The target is phosphoglycerate mutase from bacteria, possibly a single domain of it.

Target sequence: MLDQPWVGSIRRVVSSGERKAIETAEILARHLRLAVEVRDRMHENDRSATGFLPPPEFEAVADQFFANPDSSIRGWERAIDAQHRIVSEVEGVLGANGADDIAFVGHGGVGTLLLLSLSGREISREADQPAGGGNYFAYDIGARRVVHGWRPIDGPAQRVDDQFS

Starting binder, a 67-residue minibinder: MKIIFINKDNFAETWRLKLSPKVQEELKRLLEEEGVDFEVKGDYIIIDAEGVDFAIEIEGDDLRIRR

Here is the predicted structure of the unmutated complex.
């Protein structure tokens, strides 16, 4: 993460209130000598209604969640509601921001929903991040354009063309 | 000016569950017994589900493990 070319330009670090996000945000913020700003509504989608589902069952419900974004699949928070929530939090941060580059530290589900909104694309699972660990995407506010979709935070710094660039 | 959005977890790994106090206490004991990492944040338990292969089903005040 800290070797990525975008790190040096970051002037704000904004995180969800969940421990895994805070721990990641603190690594970046400590390196840059910045405070971590917390937004509790940046949390992952709410799945309370099912309890915990192991991977095969999770995958089936997750497919339905993305395929039917205006329906509550097995009582889960709707994908469209989770999308509106993460977009509203990010827009709130941007509304007071000048020209600063901002690192948001969040979660995979809401992150994919945000990426889709910023891309002007309908909610679908095609934008889900690759398996195997932490990822990031980049969006240019002035150009109103996704610079690139998901990349590994420990991956190469090279520009990669993808469906969002 | 740009946004960088980062996450360490994928869609499957972090589970946020809002629970009654009775169910929350029972679930904490279960997660500790199974060695599953978790965080308590108000009415929520946030489960780190990496490597967990069993279900924790919740109906009202009842917990059930399904392996």
């Amino acid at each position: 993460m800290l070797d990525q070319p975008w790190v040096g330009s970051i002037r704000r670090v904004v995180s969800s209130g969940e421990r895994k996000a805070i721990e990641t945000a603190e690594i970046l913020a400590r390196h840059l000598r910045l405070a971590v700003e917390v937004r509790d509504r940046m949390h992952e989608n709410d799945r309370s209604a099912t309890g915990f589902l192991p991977p095969p069952e999770f995958e089936a419900v997750a497919d339905q969640f993305f395929a039917n974004p205006d329906s509550s699949i097995r009582g889960w928070e709707r994908a469209i509601d989770a999308q509106h929530r993460i977009v509203s939090e990010v827009e709130g941060v941007l509304g007071a921001n000048g020209a600063d580059d901002i690192a948001f530290v969040g979660h995979g589900g809401v992150g994919t929903l945000l990426l889709l909104s910023l891309s002007g694309r309908e909610i679908s699972r095609e934008a889900d991040q690759p398996a195997g660990g932490g990822n990031y995407f980049a969006y240019d506010i002035g150009a109103r354009r996704v610079v690139h979709g998901w990349r590994p935070i420990d991956g190469p710094a090279q520009r990669v063309d993808d469906q969002f660039s | 000016m740009k946004i960088i959005f980062i996450n360490k977890d994928n869609f499957a790994e972090t589970w946020r569950l809002k629970l009654s106090p009775k169910v929350q206490e029972e679930l904490k004991r279960l997660l500790e017994e199974e060695g599953v990492d978790f965080e308590v944040k108000g009415d929520y338990i946030i489960i780190d589900a990496e490597g967990v292969d069993f279900a924790i089903e919740i109906e009202g005040d009842d917990l059930r493990i399904r392996r």

Every structure here is a computer model, and whether a mutation helps, hurts or leaves binding alone was likewise judged by computation, not measured in a laboratory.

The first variant carried I3→L, in the binder's first strand. No change in binding was predicted, and the starting design remained the best design so far. Isoleucine at this position packed against the target's L94, F104, Y139 and I141, while its backbone paired with that of Y139. Leucine kept every one of those contacts. The two side chains are equally greasy and nearly the same size, which probably explains why the swap was neutral.

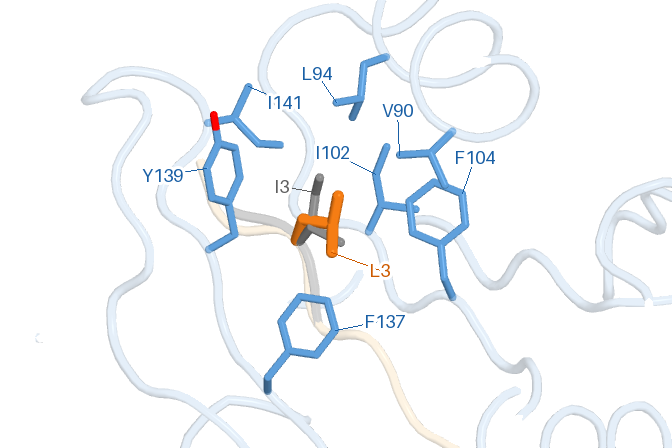
I3→L: the old isoleucine in gray and the new leucine in orange, with target residues V90, L94, I102, F104, F137, Y139 and I141 in blue. In every panel, a dashed line is a polar contact in that particular model; the description keeps to bonds found in a majority of the models.

Next came I4→M, one residue along the same strand. Predicted binding was about level with the best design so far, so the mutation was not kept. I4 had rested on the target's W6, Y136 and A138, with its backbone paired to I102 and F104. Methionine held all of this and also reached the target's I10. The extra contact brought no predicted benefit, perhaps because one nonpolar side chain had simply replaced another.

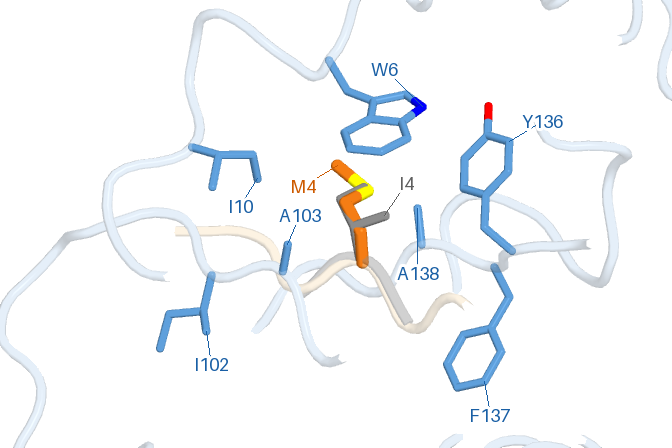
I4→M: the two side chains at binder position 4, with target residues W6, I10, I102, A103, Y136, F137 and A138.

R16→M + V52→F changed the second strand and a loop together. The result was a predicted loss, and both mutations were dropped. R16 had formed a salt bridge with the target's E18 and packed against H43; M16 still touched both residues but, having no charge, could not keep the salt bridge. At position 52, phenylalanine met the same target residue as valine had, F52. The missing charge pair may be part of the reason, although the two mutations were never tested apart, and the binder's D37 also lost its salt bridge with the target's R19.

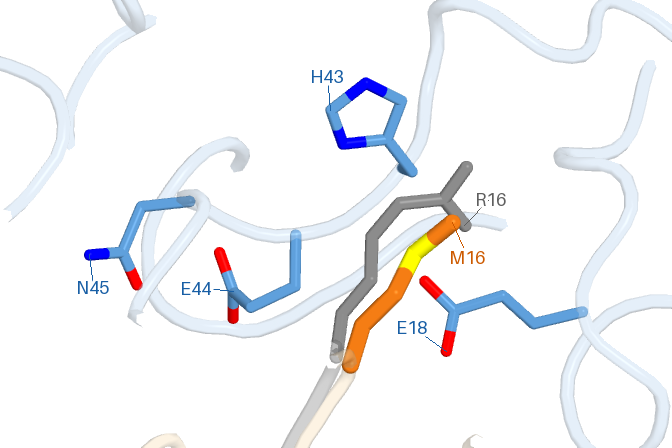
R16→M: arginine and methionine at binder position 16, near target residues E18, H43, E44 and N45.

A49→G trimmed a loop residue to the smallest one available. This was a predicted gain, and G49 was carried forward into the best design so far. The alanine had packed against the target's F52, whereas glycine only skimmed it, so the local contact actually shrank. Elsewhere, the binder's D9 no longer sat close to the target's E44, nor the binder's E57 close to the target's own E57. Less crowding of negative charges might have helped, but the contacts do not settle the matter.

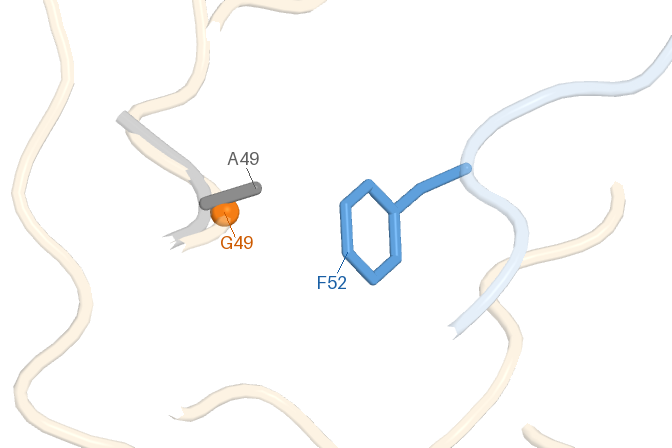
A49→G: the side chain removed from binder position 49, beside target residue F52.

With G49 in place, F5→M + I6→F altered two neighbors in the first strand. The variant showed a predicted loss and was set aside. F5 had packed against the target's F104, G106, G111, L114, F137 and W150; methionine kept only F104, L114 and F137. F6 gave up the target's I153 but gained T24, L28 and Y136. Both residues kept their backbone pairing. Losing the aromatic ring at position 5 is a plausible cause, but the pair was tested only as a unit, so neither mutation can be singled out.

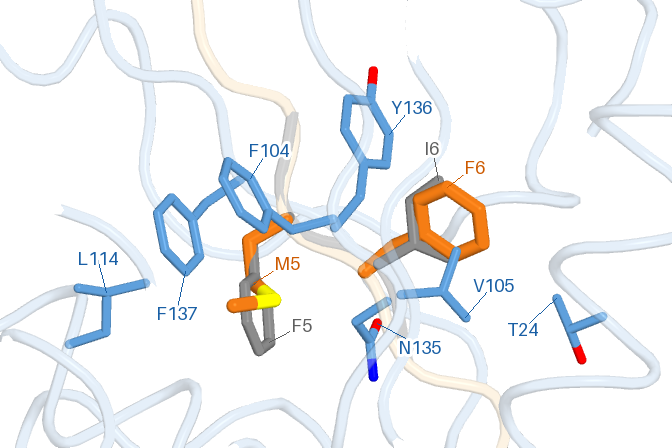
F5→M + I6→F: old and new side chains in the first strand, with target residues T24, F104, V105, L114, N135, Y136 and F137.

D9→I replaced an acid with a greasy residue in the loop after the first strand. A large predicted loss followed, and D9 stayed. The aspartate's backbone had hydrogen-bonded to the target's Q129. In the variant, the backbone bonded to the target's T24 instead, and the isoleucine side chain packed against M1 and T24. So the new residue did find contacts, but a bulky nonpolar side chain may be a poor substitute for a charged one here.

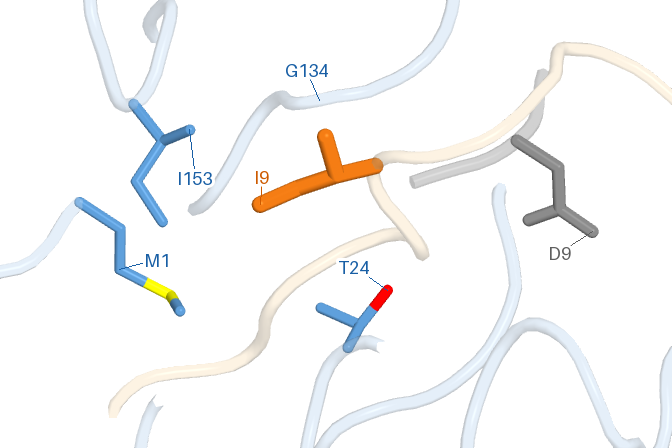
D9→I: the old binder laid onto the new pose, with target residues M1, T24, G134 and I153.

D53→M was a loop mutation near the target's prolines. No change in binding was predicted, and D53 was retained. The aspartate had made only a glancing contact with the target's P54, while the longer methionine packed against P55. One more nonpolar contact at the rim apparently counted for little, perhaps because D53 had contributed so little to begin with.

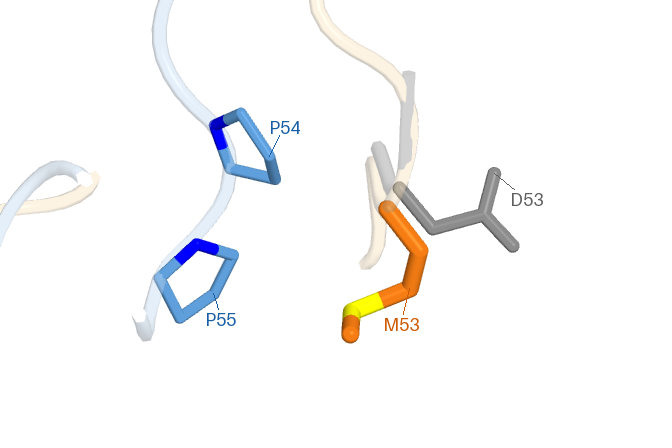
D53→M: aspartate and methionine at binder position 53, near target residues P54 and P55.

K2→Y brought an aromatic residue to the start of the first strand. The model placed it level with the best design so far, which kept its lysine. Both residues used their backbones to pair with the target's I102 and to hydrogen-bond with D101. Tyrosine also packed against the target's D101, D140 and V147. It gave up a positive charge in an acidic neighborhood, which may have offset the added packing.

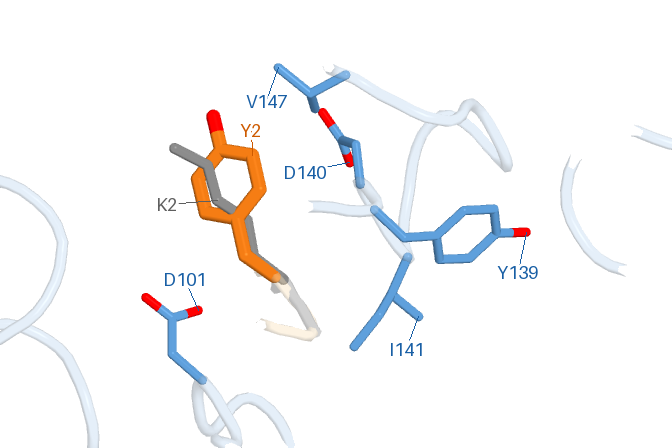
K2→Y: lysine and tyrosine at binder position 2, with target residues D101, Y139, D140, I141 and V147.

D9→E returned to the loop after the first strand, this time keeping the negative charge. Predicted binding held steady, and the aspartate stayed in the best design so far. The backbone hydrogen bond to the target's Q129 survived, and the longer glutamate also packed against K20. That fits the idea that an acid suits this position, since the target offers a positive charge nearby.

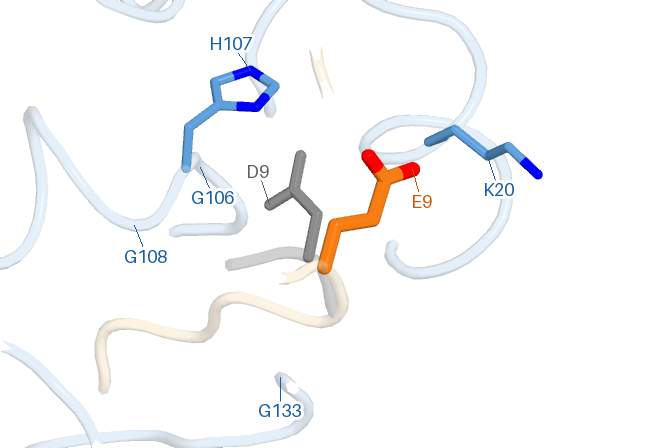
D9→E: aspartate and glutamate at binder position 9, with target residues K20, G106, H107, G108 and G133.

I46→H put a polar ring into the fourth strand. It gave a predicted loss, so I46 was kept. Isoleucine and histidine both packed against the target's E18, and the local contact therefore looked unchanged. Farther away, the binder's F11 lost its contacts with the target's A62 and F65. Why a mutation at position 46 should matter this much is not clear from the contacts.

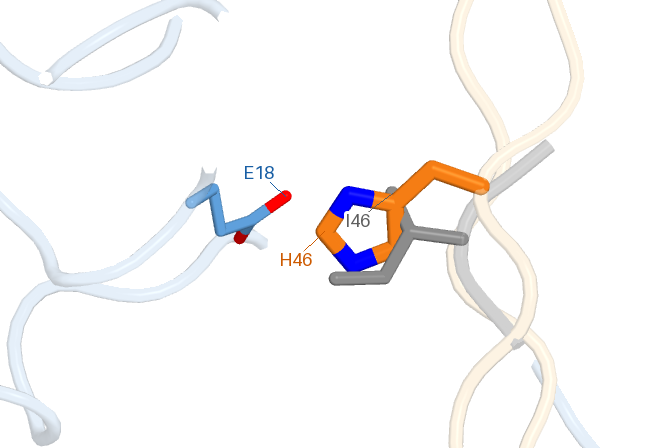
I46→H: isoleucine and histidine at binder position 46, beside target residue E18.

W15→V + I56→N changed the second and fifth strands at once. The predicted loss was large, and neither mutation was kept. W15 had covered the target's R47, G51, F52, L53, F58 and W76, while I56 packed against F52 and paired with its backbone. For the variant, the model gave no binding arrangement reliable enough to read contacts from. Shrinking a large aromatic side chain and making a greasy one polar could both weaken this nonpolar patch, but their shares cannot be separated.

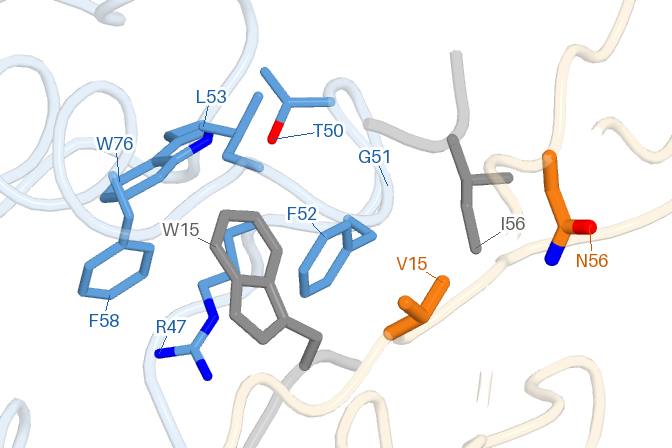
W15→V + I56→N: both binder positions, with target residues R47, T50, G51, F52, L53, F58 and W76.

A12→L enlarged a small loop residue. No predicted change resulted, and A12 stayed. Alanine and leucine both packed against the target's F58, and the only loss recorded elsewhere was the binder's I6 touching V105. The extra bulk was tolerated but reached no new target residue, which may be why it earned nothing.

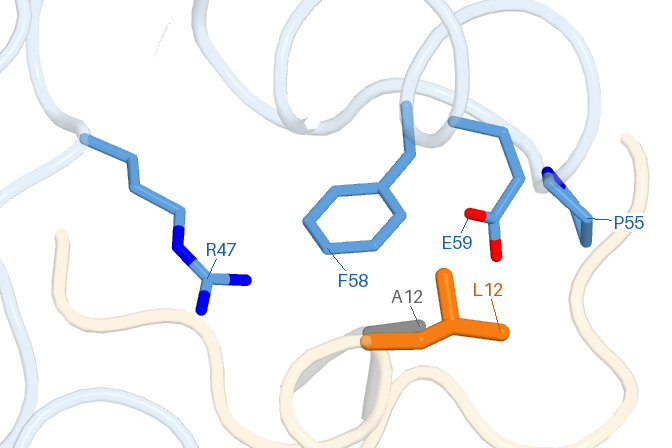
A12→L: alanine and leucine at binder position 12, with target residues R47, P55, F58 and E59.

D9→P tested a third replacement at position 9. This was a predicted loss, and the aspartate remained. The backbone hydrogen bond to the target's Q129 disappeared, and proline packed against T24. Nearby, the binder's I3 lost contact with the target's L94, and I6 with M1 and W6. Like isoleucine, proline is nonpolar and uncharged, so this result again agrees with a preference for an acid.

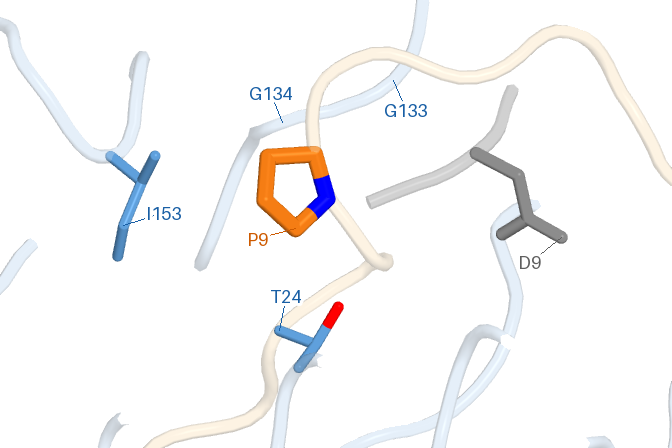
D9→P: the old binder laid onto the new pose, with target residues T24, G133, G134 and I153.

D53→F tried an aromatic residue at the loop position that had earlier taken methionine. Binding was again predicted to be unchanged, and D53 was kept. Phenylalanine packed against the target's P55, where aspartate had merely grazed P54. Greater size and greasiness still bought no predicted advantage, consistent with a position that matters little.

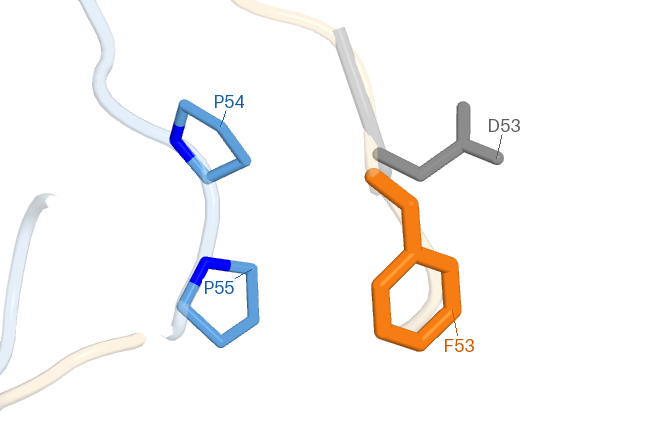
D53→F: aspartate and phenylalanine at binder position 53, near target residues P54 and P55.

I4→E placed a charge in the first strand, where methionine had been tried before. The model saw no real difference from the best design so far, which retained I4. Glutamate still packed against the target's W6 but lost Y136 and A138. Its backbone pairing with I102 and F104 remained intact. Since that pairing does not depend on the side chain, it may be why so different a residue was tolerated.

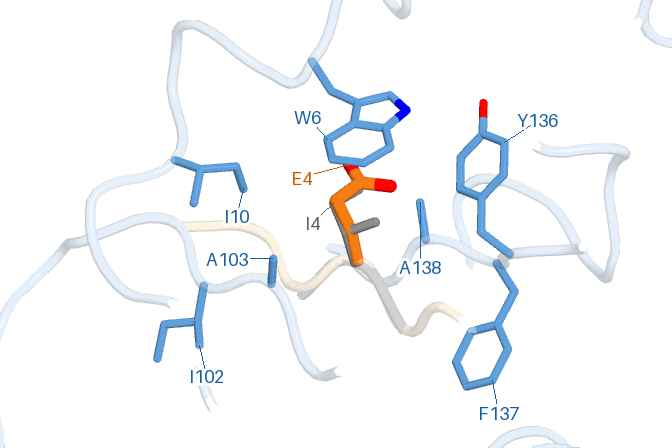
I4→E: isoleucine and glutamate at binder position 4, with target residues W6, I10, I102, A103, Y136, F137 and A138.

I3→M + D53→E joined a first-strand mutation to a loop mutation. Predicted binding was unchanged, and neither was adopted. M3 kept the target contacts of I3, namely L94, F104, Y139 and I141, and added F137. E53 only brushed P54, as D53 had. Each mutation preserved the character of the residue it replaced, nonpolar in one case and acidic in the other, which probably accounts for the neutral result.

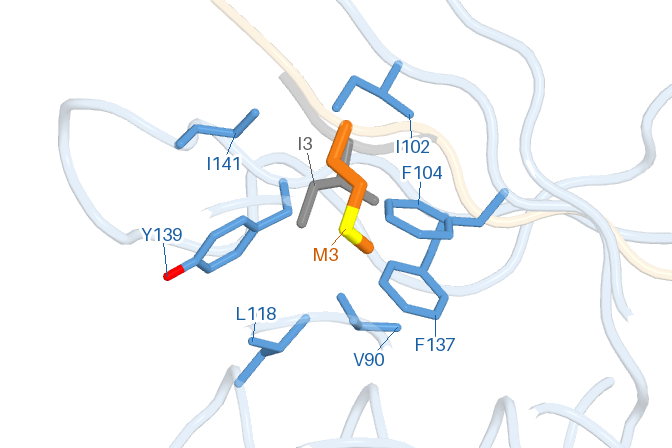
I3→M: isoleucine and methionine at binder position 3, with target residues V90, I102, F104, L118, F137, Y139 and I141.

N7→S + F11→P changed the end of the first strand and the loop beyond it. The pair brought a predicted gain, and both mutations joined G49 in the best design so far. S7 kept the hydrogen bond to the target's Q129 and the contact with H107, packed against W150, and used its side chain to hydrogen-bond with the backbone of G108. F11 had spread across the target's E44, N45, R47, F58, A62, F65, F66, W76 and G109; P11 touched only G108, although its backbone kept the hydrogen bond to R47. Serine's small polar side chain may suit its site, but the contacts do not explain why losing so much phenylalanine packing was acceptable. The gain belongs to the pair.

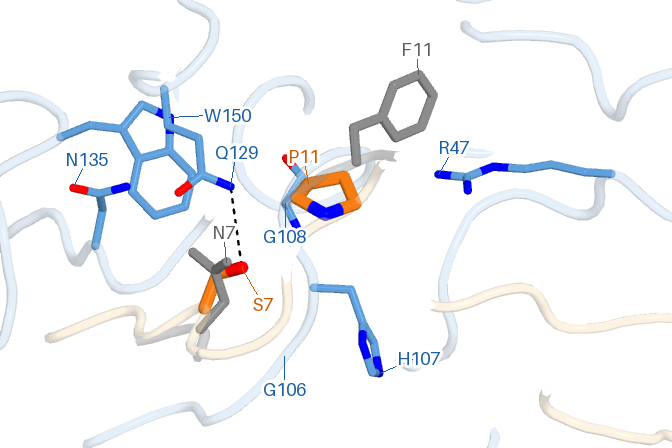
N7→S + F11→P: old and new side chains, with target residues R47, G106, H107, G108, Q129, N135 and W150.

I4→D + D48→E was built on that updated design. It suffered a large predicted loss, and both mutations were rejected. E48 kept the salt bridge with the target's K20. D4 retained W6 and Y136 but lost A138, and the binder's K8 lost both its backbone pairing with the target's G134 and its salt bridge with D154. Charge at position 4 cannot be the whole explanation, because glutamate was tolerated there in an earlier background. The contacts leave the cause open.

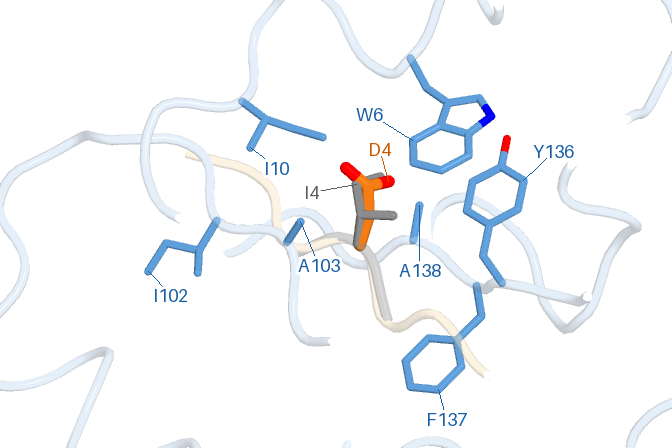
I4→D: isoleucine and aspartate at binder position 4, with target residues W6, I10, I102, A103, Y136, F137 and A138.

The overall best was therefore the design carrying N7→S, F11→P and A49→G, with a large predicted gain over the start.

Final design: MKIIFISKDNPAETWRLKLSPKVQEELKRLLEEEGVDFEVKGDYIIIDGEGVDFAIEIEGDDLRIRR

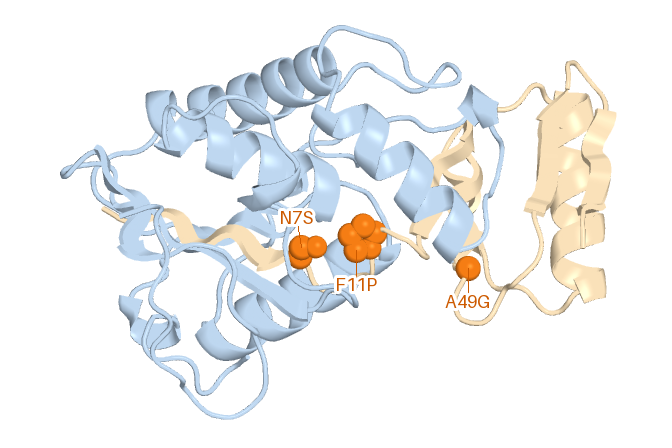
The whole final complex, with the target in pale blue, the binder in pale orange, and the side chains that differ from the start as orange spheres.

For this target, the predictions favor a binder whose first strand pairs with the target's strands through its backbone and fills the groove between them with mostly nonpolar side chains. Position 3 accepts isoleucine or leucine, and apparently methionine. Position 4 is more forgiving, taking methionine or even glutamate, but aspartate is a risk, having appeared in a pair that failed badly. Phenylalanine at 5 and isoleucine at 6 are worth keeping, though they were only ever changed together. Serine at 7 and proline at 11 are favored as a pair.

Position 9 gives the clearest lesson: keep an acid. Aspartate and glutamate were predicted to be equivalent, proline was worse and isoleucine much worse. On the other side of the interface, W15 and I56 cover a greasy patch around the target's F52, and replacing both with smaller or polar residues is best avoided. I46 is preferred to histidine, and glycine to alanine at 49. R16 is probably best left as a positive charge near the target's E18 and H43, though its replacement was tested only alongside another mutation.

Positions 2, 12 and 53 tolerated what was tried, so extra bulk there looks like a poor investment. The binder's salt bridges from D37 to the target's R19, K41 to D40 and D48 to K20 match opposite charges and are sensible to keep, although none was tested on its own. More contact did not reliably mean a better prediction, and whether any of these designs truly binds remains unknown.